# Mutating a minibinder against a Virgibacillus DUF1572 protein

The target was a DUF1572 domain-containing protein from Virgibacillus.

Target sequence: MELGNIYLQVIKRRFAQIKEQGDGTFEQLDETDIHWTFNEASNSIAVIVKHMRGNMLSRWTNFLTTDGEKSNRHRDQEFINTIQSKQELLTVWNEGWSVLFDALEQISAEDLRKHVKIREQPILVLEAVERQLAHYASHVGQIVYIGKQLKGNEWKSLSIPKGNSAEYLQQMKQRYGK

Starting binder sequence: SDDDDDDMMYFFLMFMLFLIMFEGLKVSKEEIRELIEETKRMIKKAEGEDKEDLINVLEIHEMMLQ

Backbone model:
Amino acid sequence: MELGNIYLQVIKRRFAQIKEQGDGTFEQLDETDIHWTFNEASNSIAVIVKHMRGNMLSRWTNFLTTDGEKSNRHRDQEFINTIQSKQELLTVWNEGWSVLFDALEQISAEDLRKHVKIREQPILVLEAVERQLAHYASHVGQIVYIGKQLKGNEWKSLSIPKGNSAEYLQQMKQRYGK
Amino acid sequence: SDDDDDDMMYFFLMFMLFLIMFEGLKVSKEEIRELIEETKRMIKKAEGEDKEDLINVLEIHEMMLQ
Repeated sequence: MELGNIYLQVIKRRFAQIKEQGDGTFEQLDETDIHWTFNEASNSIAVIVKHMRGNMLSRWTNFLTTDGEKSNRHRDQEFINTIQSKQELLTVWNEGWSVLFDALEQISAEDLRKHVKIREQPILVLEAVERQLAHYASHVGQIVYIGKQLKGNEWKSLSIPKGNSAEYLQQMKQRYGK
Repeated sequence: SDDDDDDMMYFFLMFMLFLIMFEGLKVSKEEIRELIEETKRMIKKAEGEDKEDLINVLEIHEMMLQ
């Protein structure tokens, strides 16, 4: 298998891992949790999700053929909350990820060496993908830690629990072994 | 070059966040403080979305120390 195809398989899995951490966090949150803020300078989970969807639609719609900063994007409005329910939060969340995963399915190994534009500046496709992975990982990291702060001792781990590394490894062998 | 070094440090900091948050890498509080200091140095140089990302990373690491 060509290295570019291996990379695309790996990067799709890493995006999915990030999404799963968000999914698992939202399962533990009630309706009021999504509006909690650490302080007046920080964003709530609802605002983060709204911003992520706006970014995802802008970057990933027609990713290979249009500028990654769409003229119809209103970035400042992404930080003014309009999400009113957990159900709406999940709809907005999944919409953004759907656009991203659809775009990733259209990228070939050959495309990784091409350039796209973001705000008229050329960027290697490979680098654009990596920067967006980093961007969403930073936001999902915020979401996870907000969730941990809100739930405290009731928080259910989303990754390998302390003292259960062997159990996690066994699960990975079952999933990917053979 | 200096630009390549800054890109490498950006991706290193984001990769460390990924490992800590999503792959279960355990780090000491002292190691988190070192990551905070490097992240602060990079924030001073960074622009645009890279700077936004690094500020998010800084916030996460500061929450880890609480």

All structures and outcomes here came from computational prediction, and none was confirmed by experiment.

## The loop after helix 1 and the face of helix 3

Candidate 1 changed the binder from V to I at position 27, which was predicted to be harmful. Neither side chain at this loop position touched the target consistently, so the contacts did not explain the result. The starting design remained the current lead.

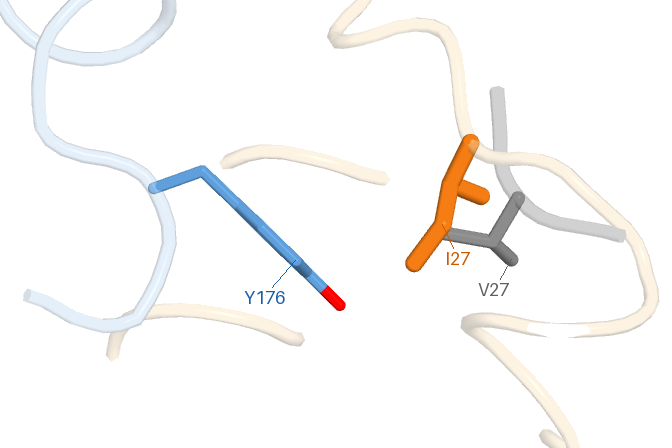
V to I at position 27 near target Y176, with the old side chain in gray, the new one in orange and the target in blue. In every panel, a dashed line is a polar contact in that particular model; only those that persist from model to model count as bonds in the text.

Candidate 2 combined E to R at position 52 with D to K at position 53 and was expected to be a much weaker binder. On helix 3, E52 had formed a salt bridge with target R75, while D53 had rested against target H135 and hydrogen-bonded to it. The variant could not be placed reliably on the target. Reversing both charges near a basic surface plausibly caused repulsion, though neither mutation was tested alone.

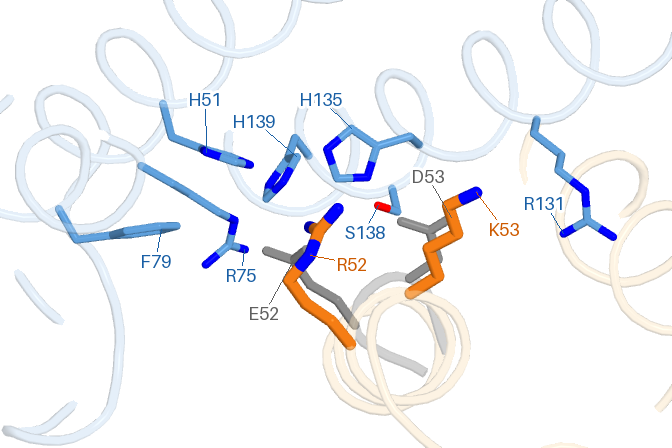
E to R at position 52 and D to K at position 53, overlaid on the earlier pose beside target R75, H135 and S138.

Candidate 3 paired I to L at position 60 with M to D at position 63, a combination predicted to be very harmful. Farther along helix 3, I60 had nestled against target G141, Q142 and Y145, and M63 against target Y145 and Q149. No dependable binding mode emerged afterward. A charged side chain in this packed region may have been costly, as may the different branching of leucine.

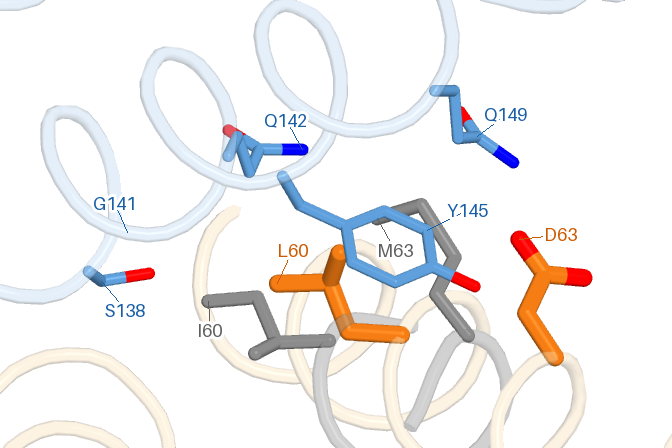
I to L at position 60 and M to D at position 63, with target G141, Q142, Y145 and Q149.

## Helix 1 and the target's charged residues

Candidate 4, Y to R at position 10, was expected to bind more weakly. On helix 1, Y10 had only grazed target R131 and A134. The arginine formed a salt bridge with target E130 but also sat near the positive target R131, which lost its salt bridge to binder D7 and its packing with binder F11. That disruption apparently outweighed the new ion pair.

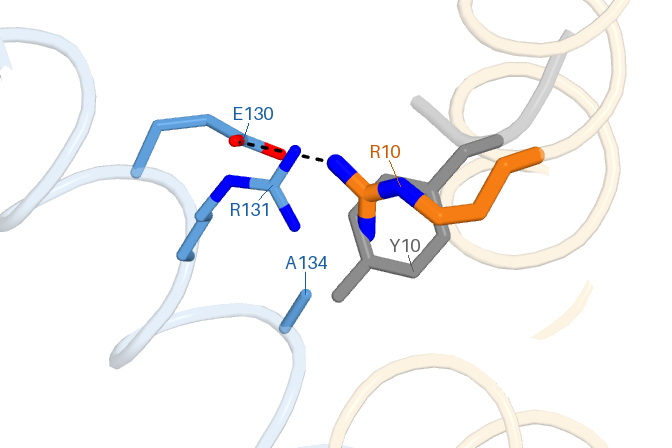
Y to R at position 10 beside target E130, R131 and A134.

In candidate 5, Y to F at position 10 and E to R at position 49 were together predicted to be harmful. F10 settled against target A134. On helix 3, R49 lay against target H135, but the salt bridge to target R59 gave way to a positive charge near target R59, R73, R75 and R119. Repulsion seemed the likelier cause, although the pairing left this unproven.

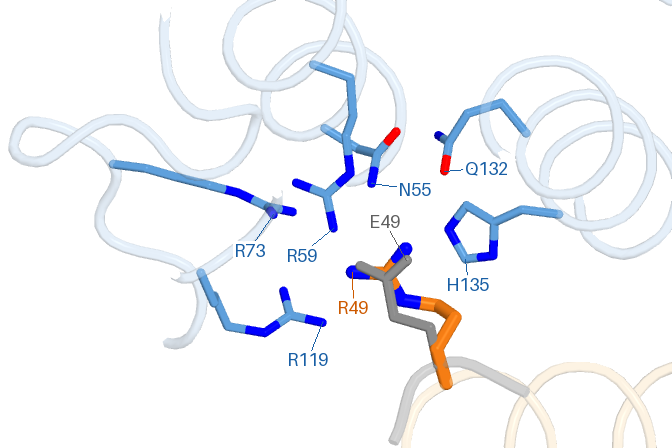
E to R at position 49 among target R59, R73, R119 and H135.

Candidate 6, F to E at position 15, was expected to be a stronger binder. F15, on helix 1, had made no lasting contact, whereas the glutamate formed a salt bridge with target R14. The gain probably came from replacing an unused hydrophobic ring with a charge that complemented the nearby surface. This candidate became the current lead.

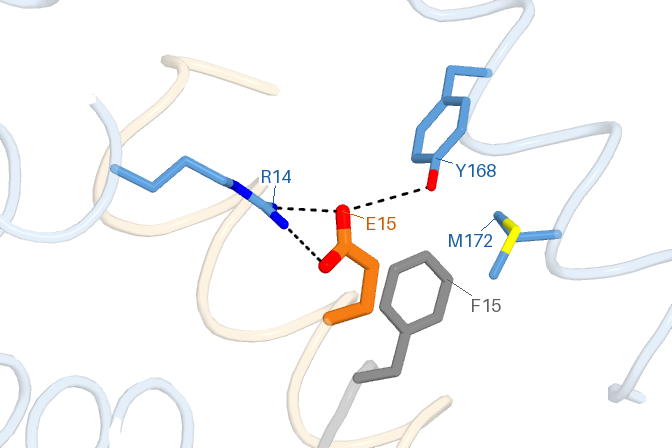
F to E at position 15 with target R14, Y168 and M172.

Candidate 7 carried F to H at position 11 and E to L at position 23, and the pair was predicted to be harmful. F11 had lain across target E130 and R131, but histidine merely brushed target E127 and R131. Farther along helix 1, leucine gave up the hydrogen bond from E23 to target Q17, only skimming that residue and target R14. Either loss could have mattered.

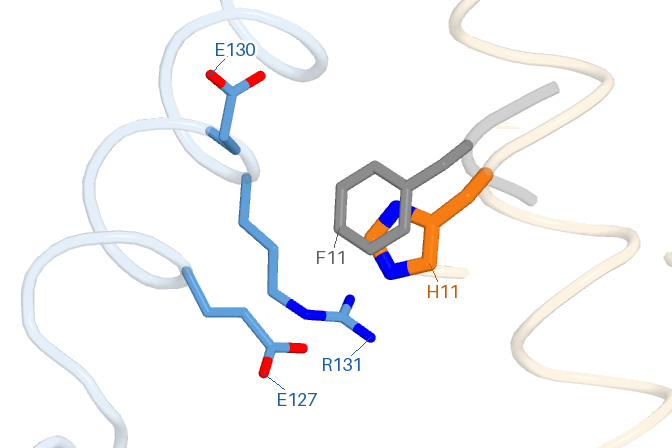
F to H at position 11 next to target E127, E130 and R131.

## Along the target helix from E127 to Q149

Candidate 8 introduced M to N at position 63 and was expected to be a weaker binder. The asparagine kept contact with target Y145 and added a hydrogen bond to it, yet binder M21, I60 and M64 all lost their packing on that ring. The polar bond seemed a poor exchange for a hydrophobic cluster around the tyrosine.

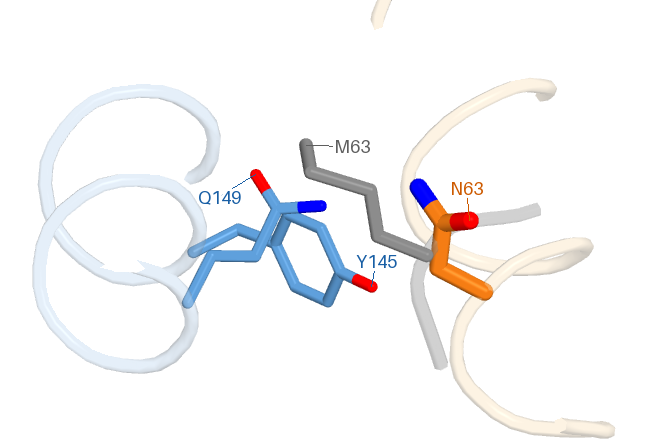
M to N at position 63 beside target Y145 and Q149.

For candidate 9, F to E at position 11 with N to D at position 56 was predicted to be very harmful. E11 abandoned target E130 and R131 for a hydrogen bond to target Y176, while binder D7 lost its salt bridge and binder Y10 its packing. On helix 3, D56 still touched target S138 and Q142 but no longer hydrogen-bonded to the serine. Removing the ring and the amide's hydrogen-bond donor may both have contributed.

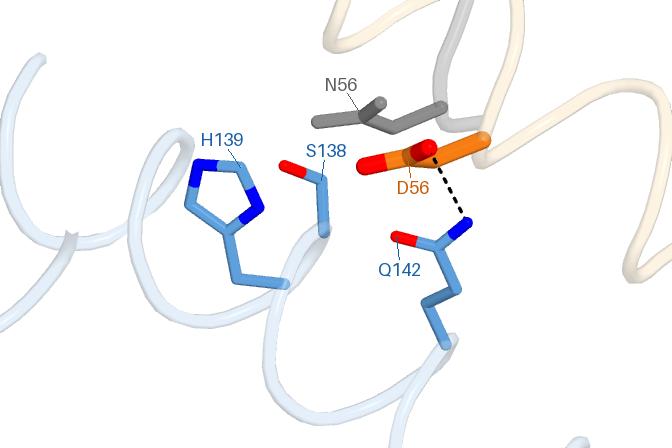
N to D at position 56 with target S138, H139 and Q142.

Candidate 10 joined M to F at position 9 with E to Q at position 49, and much weaker binding was expected. Position 9, on helix 1, had no regular target partner before or after. E49 had formed salt bridges with target R59 and R119 in the current lead; Q49 instead hydrogen-bonded to target Q132 and leaned on target H135, and the binder shifted. Together with candidate 5, this suggested that a negative charge here helped to anchor the binder, though neither candidate isolated it.

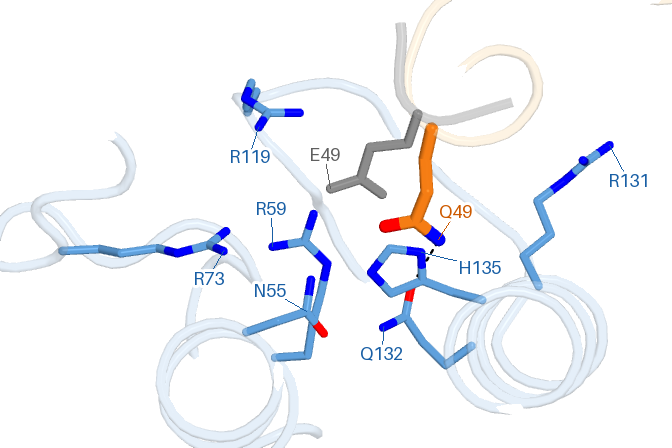
E to Q at position 49 among target R59, R119, Q132 and H135.

Candidate 11, Y to Q at position 10, was predicted to be very harmful. In the current lead, Y10 rested on target A134, whereas glutamine found no stable contact. Binder D7 also lost its salt bridge to target R131, and binder F11 came away from target E130. Since arginine had disturbed the same neighbors, an aromatic ring here appeared to help seat this end of helix 1.

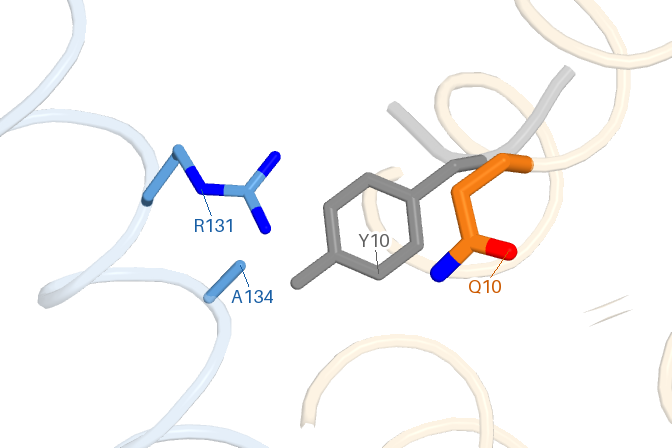
Y to Q at position 10 near target R131 and A134.

## Helix 1 and the segments beyond it

Candidate 12 combined G to A at position 24 with E to S at position 34 and was expected to bind far more weakly. Neither G24, in a loop, nor E34, on helix 2, had engaged the target consistently, and the variant's placement was uncertain. The contacts offered no explanation, though an effect on the binder's own fold was possible.

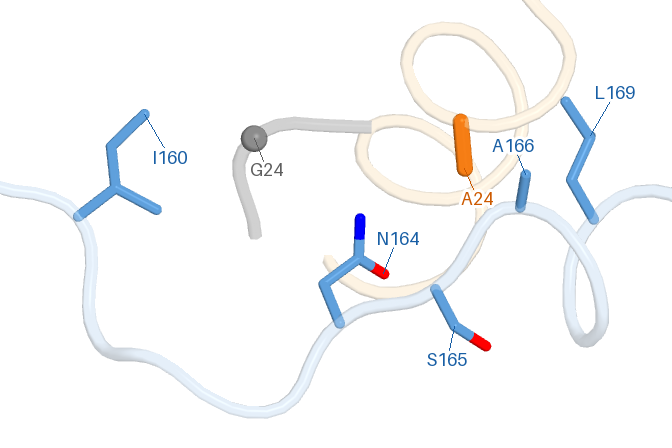
G to A at position 24, overlaid on the earlier pose near target I160, N164, S165, A166 and L169.

In candidate 13, F to S at position 11 was predicted to be harmful. Serine kept none of the ring's packing on target E130 and R131. The salt bridge from binder D7 to target R131 disappeared too, as did the contact of binder Y10 with target A134. Consistent with candidates 7 and 9, this site seemed to favor a large nonpolar side chain covering the carbon stems of the target's charged residues.

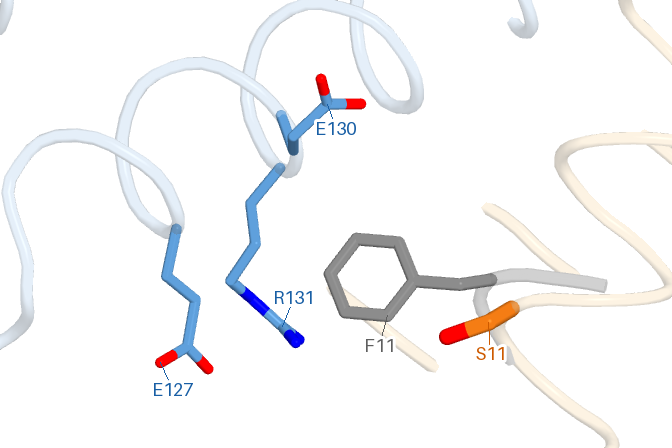
F to S at position 11 beside target E127, E130 and R131.

Candidate 14, L to F at position 17, was predicted to be helpful. Both side chains sat against target S138, but the surroundings changed: binder F11 reached target E127, binder F18 reached target A137, and binder E49 met target H135. The larger ring may have improved the overall fit, even though binder N56 lost its packing on target S138 and binder E59 its hydrogen bond to target Q142. The current lead now carried both E15 and F17.

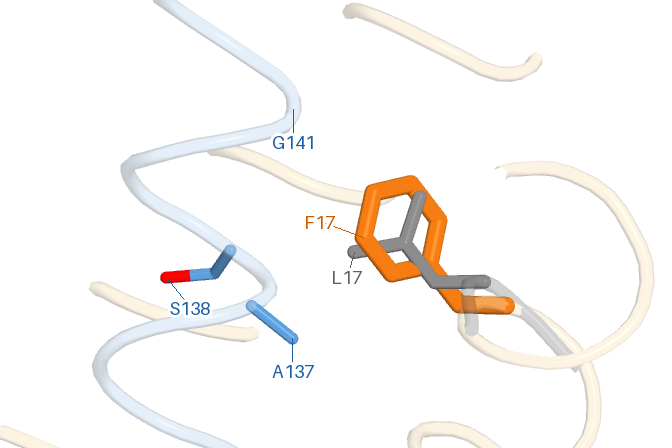
L to F at position 17 with target A137, S138 and G141.

Candidate 15 made the mutation K to P at position 26, which was predicted to be harmless but of no benefit. Neither residue at this loop position held on to the target, and a new contact between binder F18 and target Q17 brought no evident gain. The proline was not carried forward.

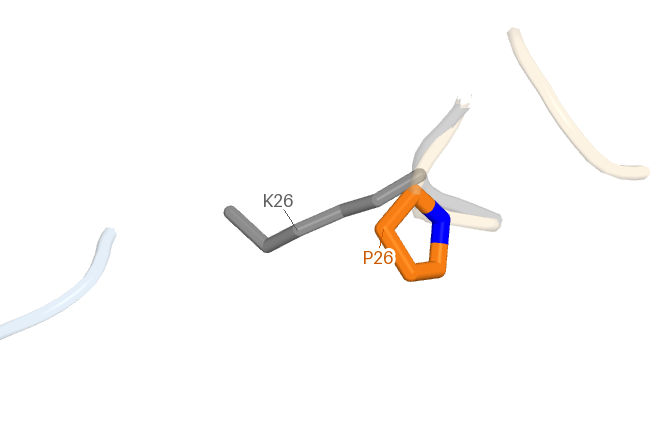
K to P at position 26, with no target residue near enough to be drawn.

## Helices 1 and 3 across the interface

Candidate 16, with F to M at position 18 and D to N at position 53, was expected to be a much weaker binder. F18 had spread over target R14, I18, L133 and A137, of which methionine retained only A137. D53 had packed against and hydrogen-bonded to target H135 and S138, while asparagine made no persistent contact. The binder moved, and its E49 lost the salt bridge to target R59. Both original residues looked like anchors, but their contributions could not be separated.

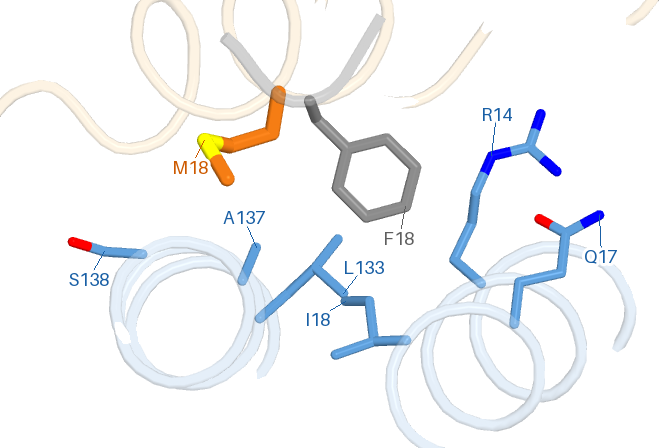
F to M at position 18 among target R14, I18, L133 and A137.

Candidate 17 paired M to V at position 21 with I to V at position 60, and stronger binding was expected. Both valines stayed on target Y145, and V60 also kept target Q142, but position 21 let go of target V144 and position 60 of target G141. Binder F17 now reached that glycine, binder F18 met target Q17, and binder N56 regained its packing on target S138, while binder F11, F18 and D53 each gave up some contact. The smaller side chains may jointly have made room for F17. Both were kept in the current lead.

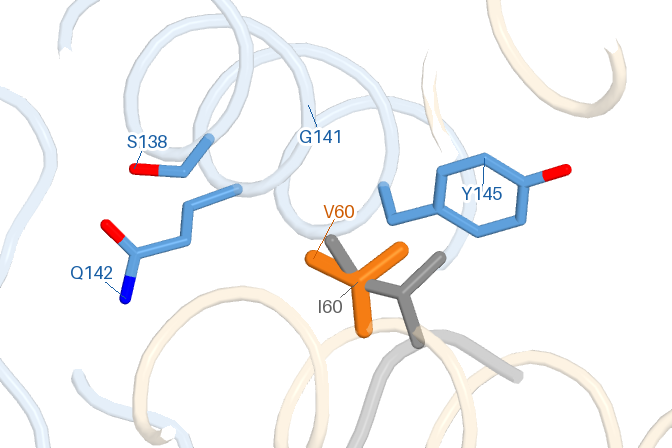
I to V at position 60 with target S138, G141, Q142 and Y145.

In candidate 18, D to L at position 7 and E to Q at position 59 were together predicted to be very harmful. On helix 1, D7 had formed a salt bridge with target R131 despite lying near the negative target E127. On helix 3, E59 had recovered its hydrogen bond to target Q142 in the current lead. The variant had no reliable placement, so the lost salt bridge was only a plausible cause.

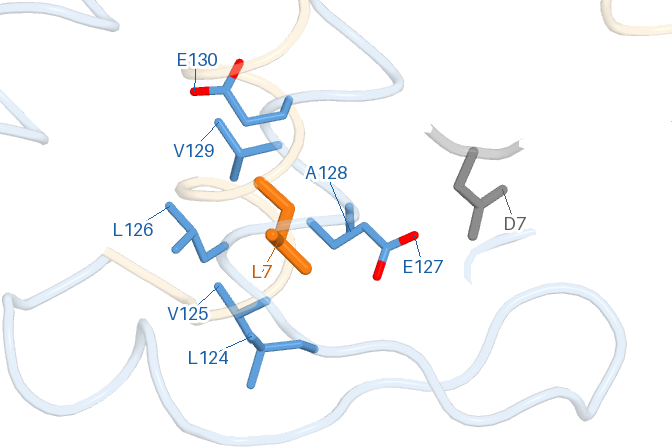
D to L at position 7, overlaid on the earlier pose near target L126, E127 and E130.

## The whole interface

Candidate 17 was the best design overall. It carried F to E at position 15, L to F at position 17, M to V at position 21 and I to V at position 60. Its interface was modelled with confidence, and it was expected to be a much stronger binder than the starting design.

Final binder sequence: SDDDDDDMMYFFLMEMFFLIVFEGLKVSKEEIRELIEETKRMIKKAEGEDKEDLINVLEVHEMMLQ

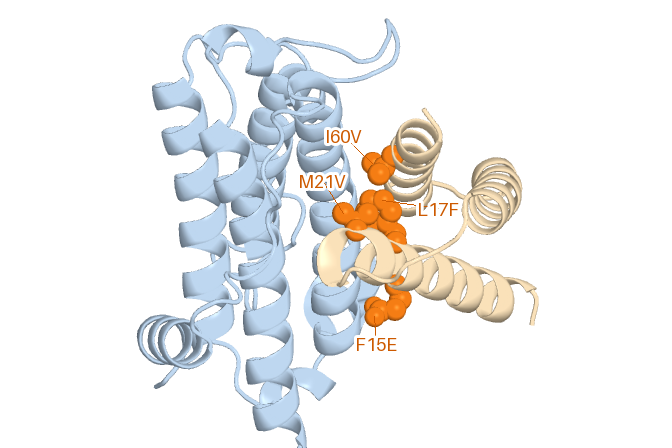
The final complex, with the target in pale blue, the binder in pale orange and the side chains that differ from the start as orange spheres.

The predictions favored a binder with an aromatic face on helix 1: Y10 supporting its neighbors, F11 across target E130 and R131, F17 over target S138 and G141, and F18 and F22 around target I18 and A137. Target Y145 was best served by nonpolar side chains, with compact valines at binder positions 21 and 60, tested only together, and methionines at 63 and 64.

Around this core, the favored design met the target's arginines with acids: binder D7 and D50 with target R131, binder E15 with target R14, binder E49 with target R59, and binder E52 with target R75. Of these, only E15 was tested on its own. Binder E23, D53, N56 and E59 supplied hydrogen bonds to the polar target residues Q17, H135, S138 and Q142.

The predictions argued against trading the rings at binder positions 10 and 11, or the methionine at 63, for more polar side chains, even when a new salt bridge or hydrogen bond appeared. Paired mutations also cautioned against removing the ring of binder F18 and against neutralizing or reversing the acids on helix 3. Even binder positions with no lasting target contact, such as 27, could not be assumed free to change.